# Mutating a minibinder against an anti-anti-sigma factor

The target is an anti-anti-sigma regulatory factor from Bacillaceae, a stand-alone STAS domain.

Target sequence: MIDIVKYDDKIVVSFQQDINFETSRVMEETIESQSWNTSHLQIDLSSVRFIDSSGVRLLISWLYPLKDRMSIEMTGVSAPIKHILSICQLDQIVNIK

Starting binder sequence: SIDDKNVIDLAEEILSELDDPKYKIFLEALKFFLKYYREEAKDDEKKKEVKKDIIKLLKLIKKEKSQ

Here is the predicted structure of the unmutated complex.
């Protein structure tokens, strides 16, 4: 559901499914079980076609506490997903490529 | 202990009263959740889940305001 690869100077998180009501609980449990000690967090959304309110809530709950501790980048973001993230101002705390 | 039947009213009250750029990410997310609740959540299970997300977001706002 989420693949996490930790390197010396970054962590890469790849979401393997859409982030929604059905998937967010398990994804959140995985995220909460991790230590996020890094200078750089890269989030790969190339396999994500859809995010609903639960997905947005998950991302805010996860990334807002990290925003002053590391650089956060999102990659593979489709235009519809980028639009949702921009509406919710998440592009203020992450660099969307 | 937020009552589910009152959560939408509280969210709308917060949106009408809070106008500080510091909270913009939370307020815009709250607007998005309310719109989704009204227009996209077609069944009772989805409406219930969106209400839970609204409650969690309201708790985050309250925590930030108390700091």
């Amino acid at each position: 559901m989420i693949d996490i690869v930790k390197y010396d100077d970054k962590i890469v998180v790849s979401f393997q499914q859409d982030i929604n009501f059905e998937t967010s609980r398990v994804m959140e449990e995985t995220i909460e079980s991790q230590s996020w000690n890094t200078s750089h967090l890269q989030i790969d959304l190339s396999s994500v076609r859809f995010i609903d309110s639960s997905g947005v809530r998950l991302l805010i709950s996860w990334l807002y506490p990290l925003k002053d501790r590391m650089s956060i980048e999102m990659t593979g973001v489709s235009a519809p997903i980028k639009h949702i993230l921009s509406i919710c101002q998440l592009d203020q705390i992450v660099n969307i490529k | 202990s937020i009552d589910d039947k009152n959560v939408i009213d509280l969210a709308e009250e917060i949106l009408s009263e809070l106008d500080d750029p510091k909270y913009k990410i939370f307020l815009e997310a709250l607007k998005f959740f309310l719109k989704y609740y009204r227009e996209e959540a077609k069944d009772d299970e989805k409406k219930k889940e969106v209400k839970k997300d609204i409650i969690k977001l309201l708790k985050l706002i309250k925590k930030e305001k108390s700091q």

All structures and outcomes here are computed predictions, not laboratory measurements.

## 1. Y36F

The starting binder is the first template, the best design so far. Its Y36, on helix 2, grazes target D52 and S53. Y36F leaves predicted binding about unchanged. Phenylalanine makes no steady contact, so the hydroxyl seems dispensable. The template stays.

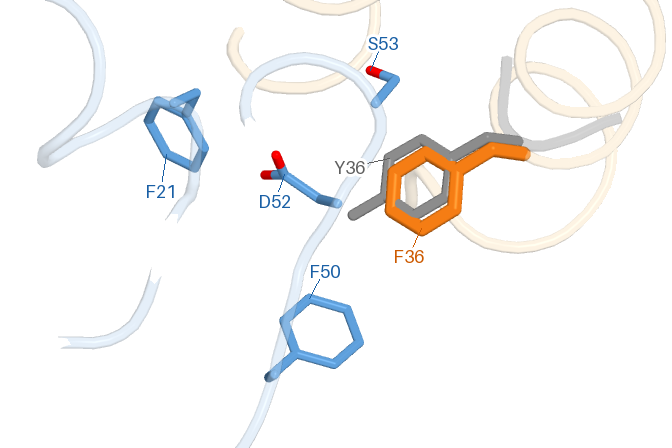
Y36F near target F21, F50, D52 and S53, with the old side chain gray, the new one orange and target residues blue. Here and below, any dashes link polar atoms that lie close in one sampled model; the text counts only contacts that most of the models share.

## 2. I25T+K56E

Binder I25, on helix 2, rests against target Y64, Q89, L90 and I93; binder K56, on helix 3, lies against the like-charged target R57. The mutant is expected to bind about as avidly as the template and is not kept.

T25 touches target I60 and Q89 and hydrogen-bonds to the Q89 backbone. E56 still meets target R57, and binder K46 reaches target F21. Relief of charge repulsion may offset lost hydrophobic packing.

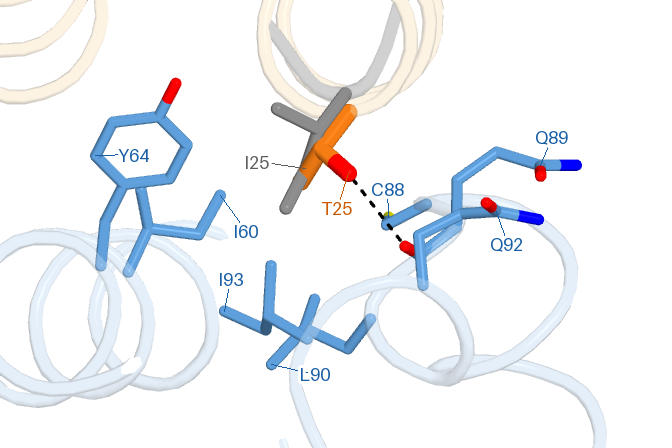
I25T among target I60, Y64, Q89, L90 and I93.

## 3. A29G

Binder A29, on helix 2, lightly touches target I60 and C88. With A29G, the binder is predicted to hold the target far more loosely, and no reliable pose emerges. Glycine probably destabilizes the helix and removes a useful methyl group. Alanine stays.

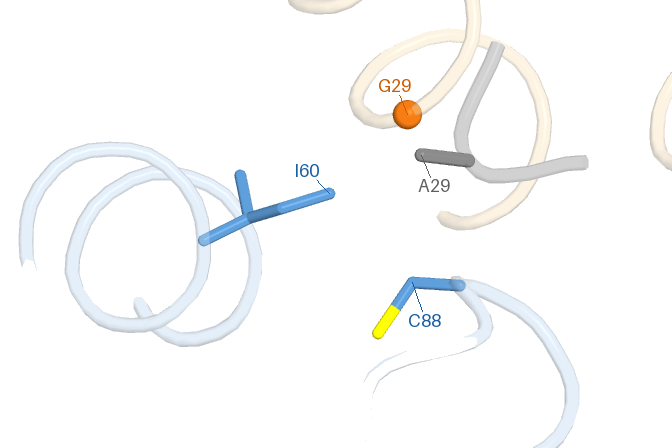
A29G beside target I60 and C88.

## 4. F32L+K46R

Binder F32, on helix 2, lies against target C88, while K46, on helix 3, has no steady contact. Following F32L+K46R, the target is predicted to be bound far better, and this mutant becomes the template.

L32 brushes target I84, I87 and C88, R46 brushes target D52, and the backbone of binder K22 hydrogen-bonds to target Y64. The smaller leucine may let the helix settle better, but neither mutation can be credited separately.

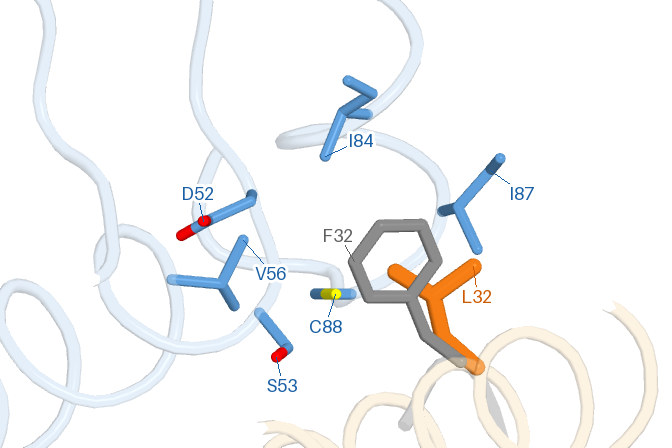
F32L near target V56, I84, I87 and C88.

## 5. K31R+K52E

Neither binder K31, on helix 2, nor K52, on helix 3, steadily touches the target. K31R+K52E strengthens predicted binding, and both mutations join the template. The new residues also lack steady contacts, so direct interactions do not explain the gain.

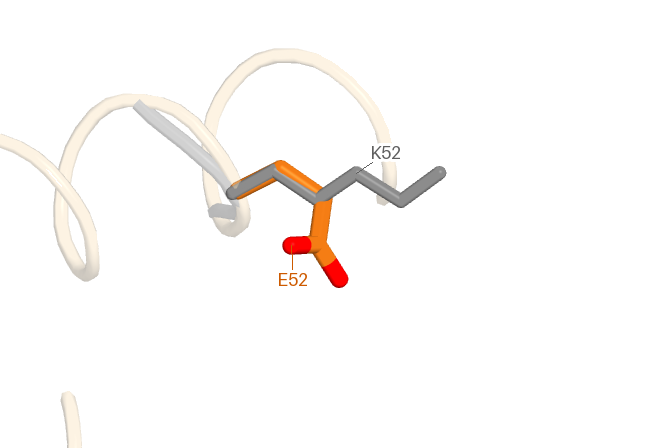
K52E, with no target residue close enough to draw.

## 6. D53K

Binder D53, on helix 3, hydrogen-bonds to target S53 and S54, including the S54 backbone. The binder with D53K is expected to bind far less avidly than the template.

It adopts a different pose, with K53 just reaching target Q89, Q92 and I93. Lysine cannot accept hydrogen bonds as aspartate does, and target R57 nearby probably repels it. Aspartate stays.

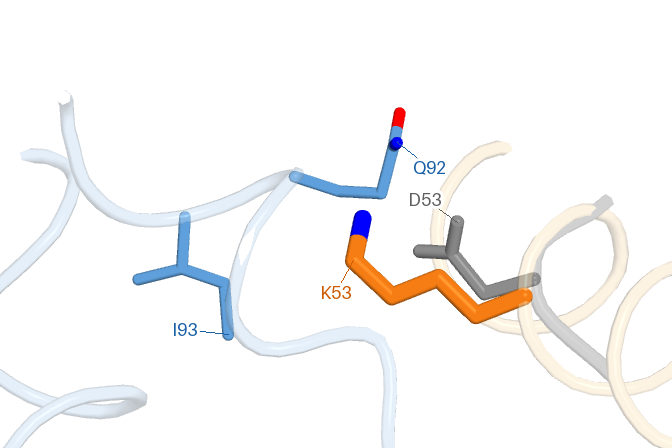
D53K near target Q92 and I93, with the old binder laid onto the new pose.

## 7. K24R+F26L

On binder helix 2, K24 touches target Q89, and F26 sits against target I60 and Y64. With K24R+F26L, modelled binding is much looser, and the pair is dropped.

R24 keeps its contact, but L26 reaches only Y64. Binder I25 loses target I60 and I93, and binder E28 loses target C88. New salt bridges, from binder D53 to target R57 and binder K56 to target E28, do not compensate. Losing the aromatic ring plausibly loosens the hydrophobic patch, though K24R may contribute.

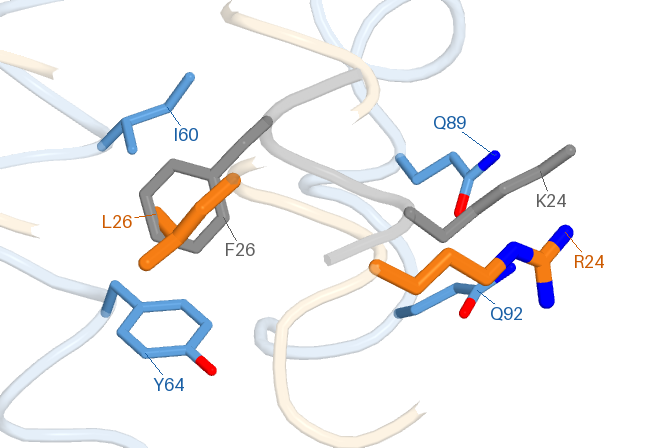
K24R+F26L beside target I60, Y64, Q89 and Q92.

## 8. K24S+E49L

Binder K24 leans on target Q89, and E49, on helix 3, on target F21. Following K24S+E49L, the target is predicted to be bound far worse, so the template stays.

S24 hydrogen-bonds to Q89; L49 keeps F21 and makes a backbone hydrogen bond with target R25. Binder Y36, R46 and V50 gather around F21, while binder I25, E28 and Y36 lose target I93, C88 and S53, respectively. Packing around F21 may come at the expense of helix 2.

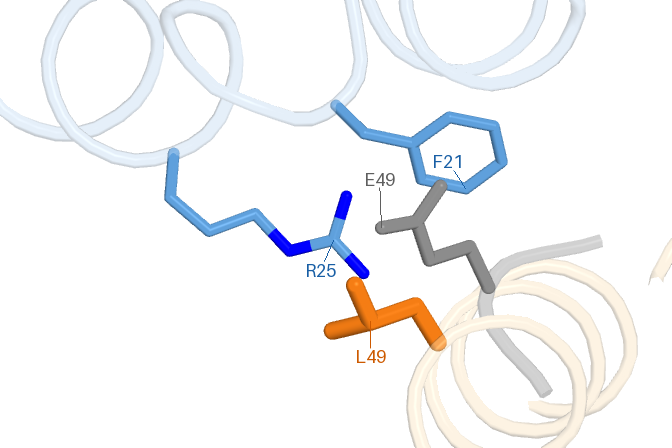
E49L beside target F21 and R25.

## 9. Y36K+D53E

Binder Y36 now rests on target S53, and binder D53 hydrogen-bonds to target S53 and S54. Y36K+D53E greatly weakens predicted binding and is discarded.

K36 only grazes S53, and E53 trades the hydrogen bonds for a salt bridge with target R57. Binder I25 gains target L90, but contacts with target D52, V56 and C88 are lost. The longer acid, the missing ring or both may spoil the fit.

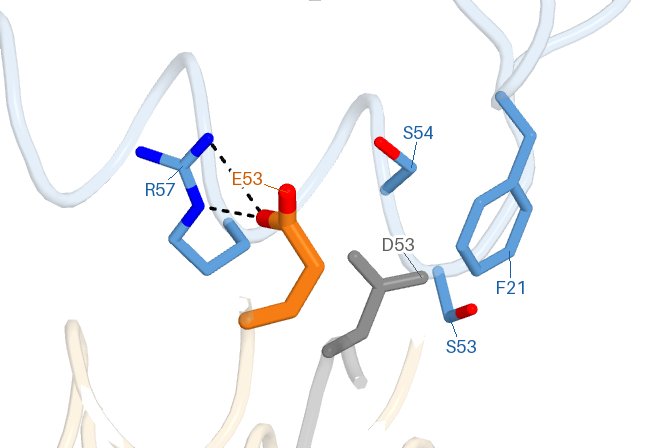
D53E near target F21, S53, S54 and R57.

## 10. F26I+F33S

On binder helix 2, F26 covers target I60 and Y64, and F33 covers target S53, V56 and R57. The mutant is expected to bind far less avidly than the template and is not kept. It has no dependable pose. Removing two rings may cost too much packing, although their shares cannot be separated here.

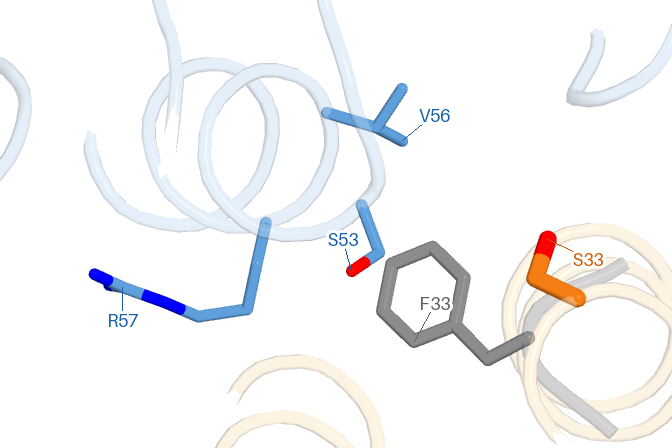
F33S near target S53, V56 and R57, with the mutant laid onto the template's pose.

## 11. F26I+K59E

Binder F26 contacts target I60 and Y64, whereas K59, on helix 3, has no steady partner. With F26I+K59E, the binder is predicted to hold the target far more loosely. The template stays.

The pose shifts, I26 touches only Y64, and helix 2 loses contacts with target S53, V56 and C88. Like leucine, isoleucine misses I60, suggesting that the ring is needed to span the patch, though no mutant changes F26 alone.

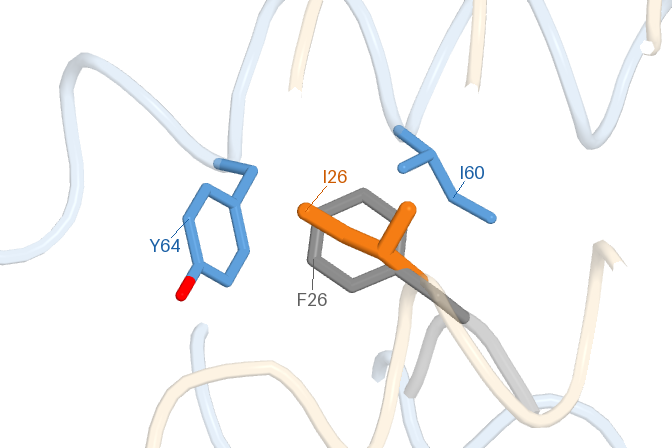
F26I beside target I60 and Y64.

## 12. F33E

Binder F33 lies across target S53, V56 and R57. Following F33E, the target is predicted to be bound better, and this mutant becomes the template.

E33 hydrogen-bonds to S53, binder L32 settles onto target S53 and V56, and binder I25 gains target L90. Binder K22, Y36 and R46 give up target Y64, S53 and D52, respectively. A smaller polar residue may suit this partly polar spot and make room for L32.

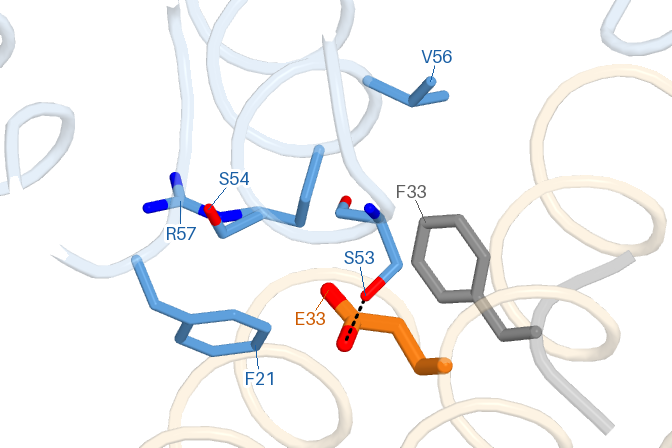
F33E among target F21, S53, S54, V56 and R57.

## 13. L57D

Binder L57, on helix 3, rests against target R57. L57D sharply weakens predicted binding, leaving no reliable pose. Although aspartate could in principle pair with arginine, leucine probably supplies needed nonpolar packing and supports the helix better. Leucine stays.

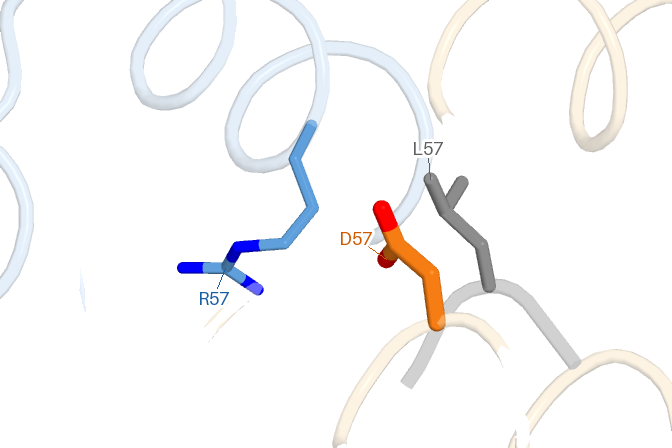
L57D beside target R57.

## 14. I2E

Binder I2 sits in a loop without steady target contact. The binder with I2E is expected to bind about as avidly as the template. E2 finds no partner either, which likely explains the indifference. The mutation is not kept.

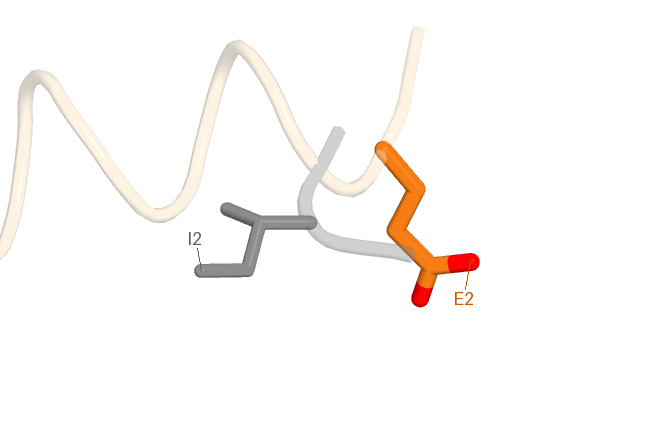
I2E, with the old binder laid onto the new pose and no target residue close enough to draw.

## 15. E33S

Binder E33 touches and hydrogen-bonds to target S53. With E33S, modelled binding is much like that of the template, which keeps glutamate.

S33 only brushes S53. The benefit of F33E therefore probably owes more to removing the bulky ring than to adding a charge or hydrogen bond. This also casts suspicion on F26I in mutant 10, although that template differs.

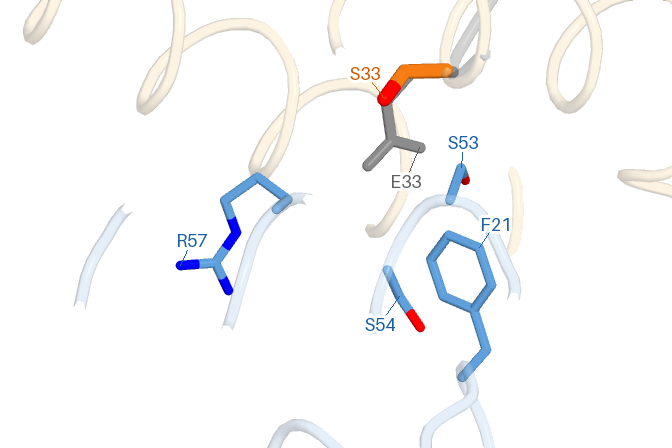
E33S near target F21, S53, S54 and R57.

## 16. L32V+R46M

Binder L32 sits on target S53 and V56, and binder R46 on target F21. Following L32V+R46M, the target is predicted to be bound far worse, with no dependable pose. Valine is shorter and less suited to helices, while methionine removes a charge; either could be responsible. Neither is kept.

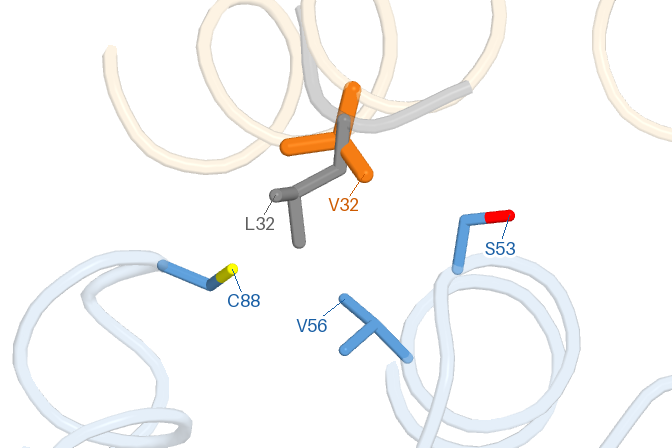
L32V near target S53, V56 and C88.

## 17. E40Y+D53K

Binder E40, on helix 2, has no steady contact, while binder D53 now forms salt bridges with target R25 and R57. E40Y+D53K greatly weakens predicted binding and is discarded. No reliable pose remains. Lysine between two arginines is the likelier cause, since D53K alone is damaging in mutant 6.

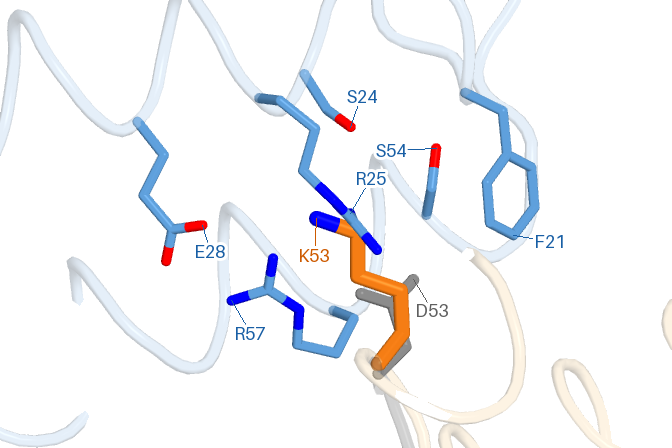
D53K near target R25, E28, S54 and R57, with the mutant laid onto the template's pose.

## 18. Y36R+E49D

Binder Y36 and E49 both touch target F21, and E49 makes a backbone hydrogen bond with target R25. The mutant is expected to bind far less avidly than the template and is dropped.

R36 keeps F21, forms a salt bridge with target D52 and hydrogen-bonds to target S53 and S54. D49 keeps the backbone bond, but it and binder V50 leave F21, and binder L32 leaves target V56. The added polar contacts apparently cannot repay the lost packing.

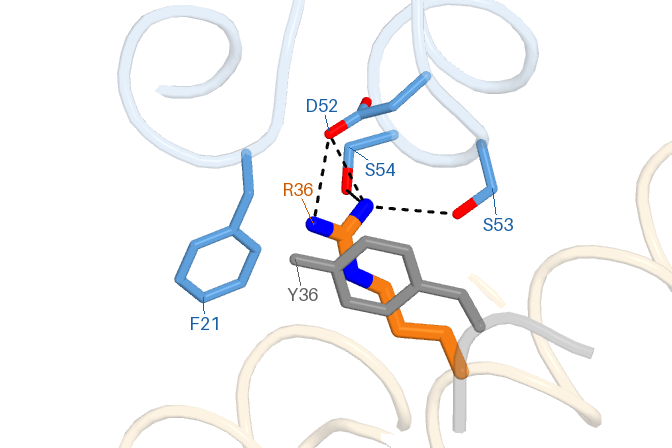
Y36R among target F21, D52, S53 and S54.

## What the target wants from a binder

The best design is mutant 12, which carries K31R+F32L+F33E+K46R+K52E and is predicted to bind far better than the starting binder.

Final binder sequence: SIDDKNVIDLAEEILSELDDPKYKIFLEALRLELKYYREEAKDDERKKEVKEDIIKLLKLIKKEKSQ

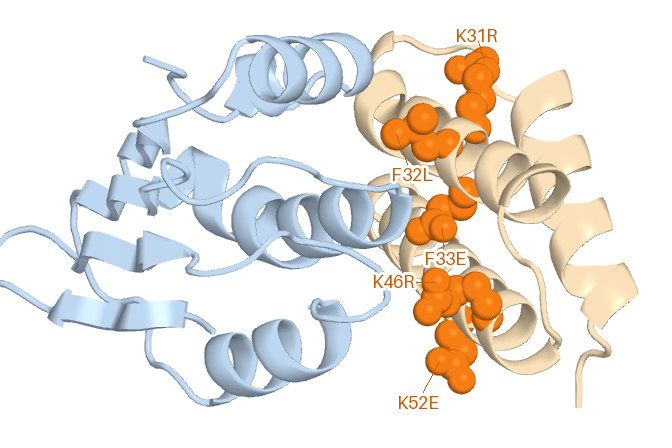
The final complex, with the target pale blue, the binder pale orange and side chains that differ from the start as orange spheres.

On binder helix 2, the predictions favor an aromatic F26 across target I60 and Y64, beside I25, which also reaches target Q89, L90 and I93. They favor alanine over glycine at 29, leucine at 32 against target S53 and V56 (introduced together with R46), and glutamate or serine over phenylalanine at 33.

On helix 3, they favor aspartate at 53 between target R25 and R57, and nonpolar L57 against target R57. In the final model, binder E52 pairs with target R25 and binder K56 with target E28, while binder Y36, R46, E49 and V50 surround target F21.

The predictions argue against lysine at 53, aspartate at 57 and, on the evidence of paired mutations, an aliphatic residue at 26 or a basic one at 36. They also disfavor gaining salt bridges at the cost of hydrophobic packing.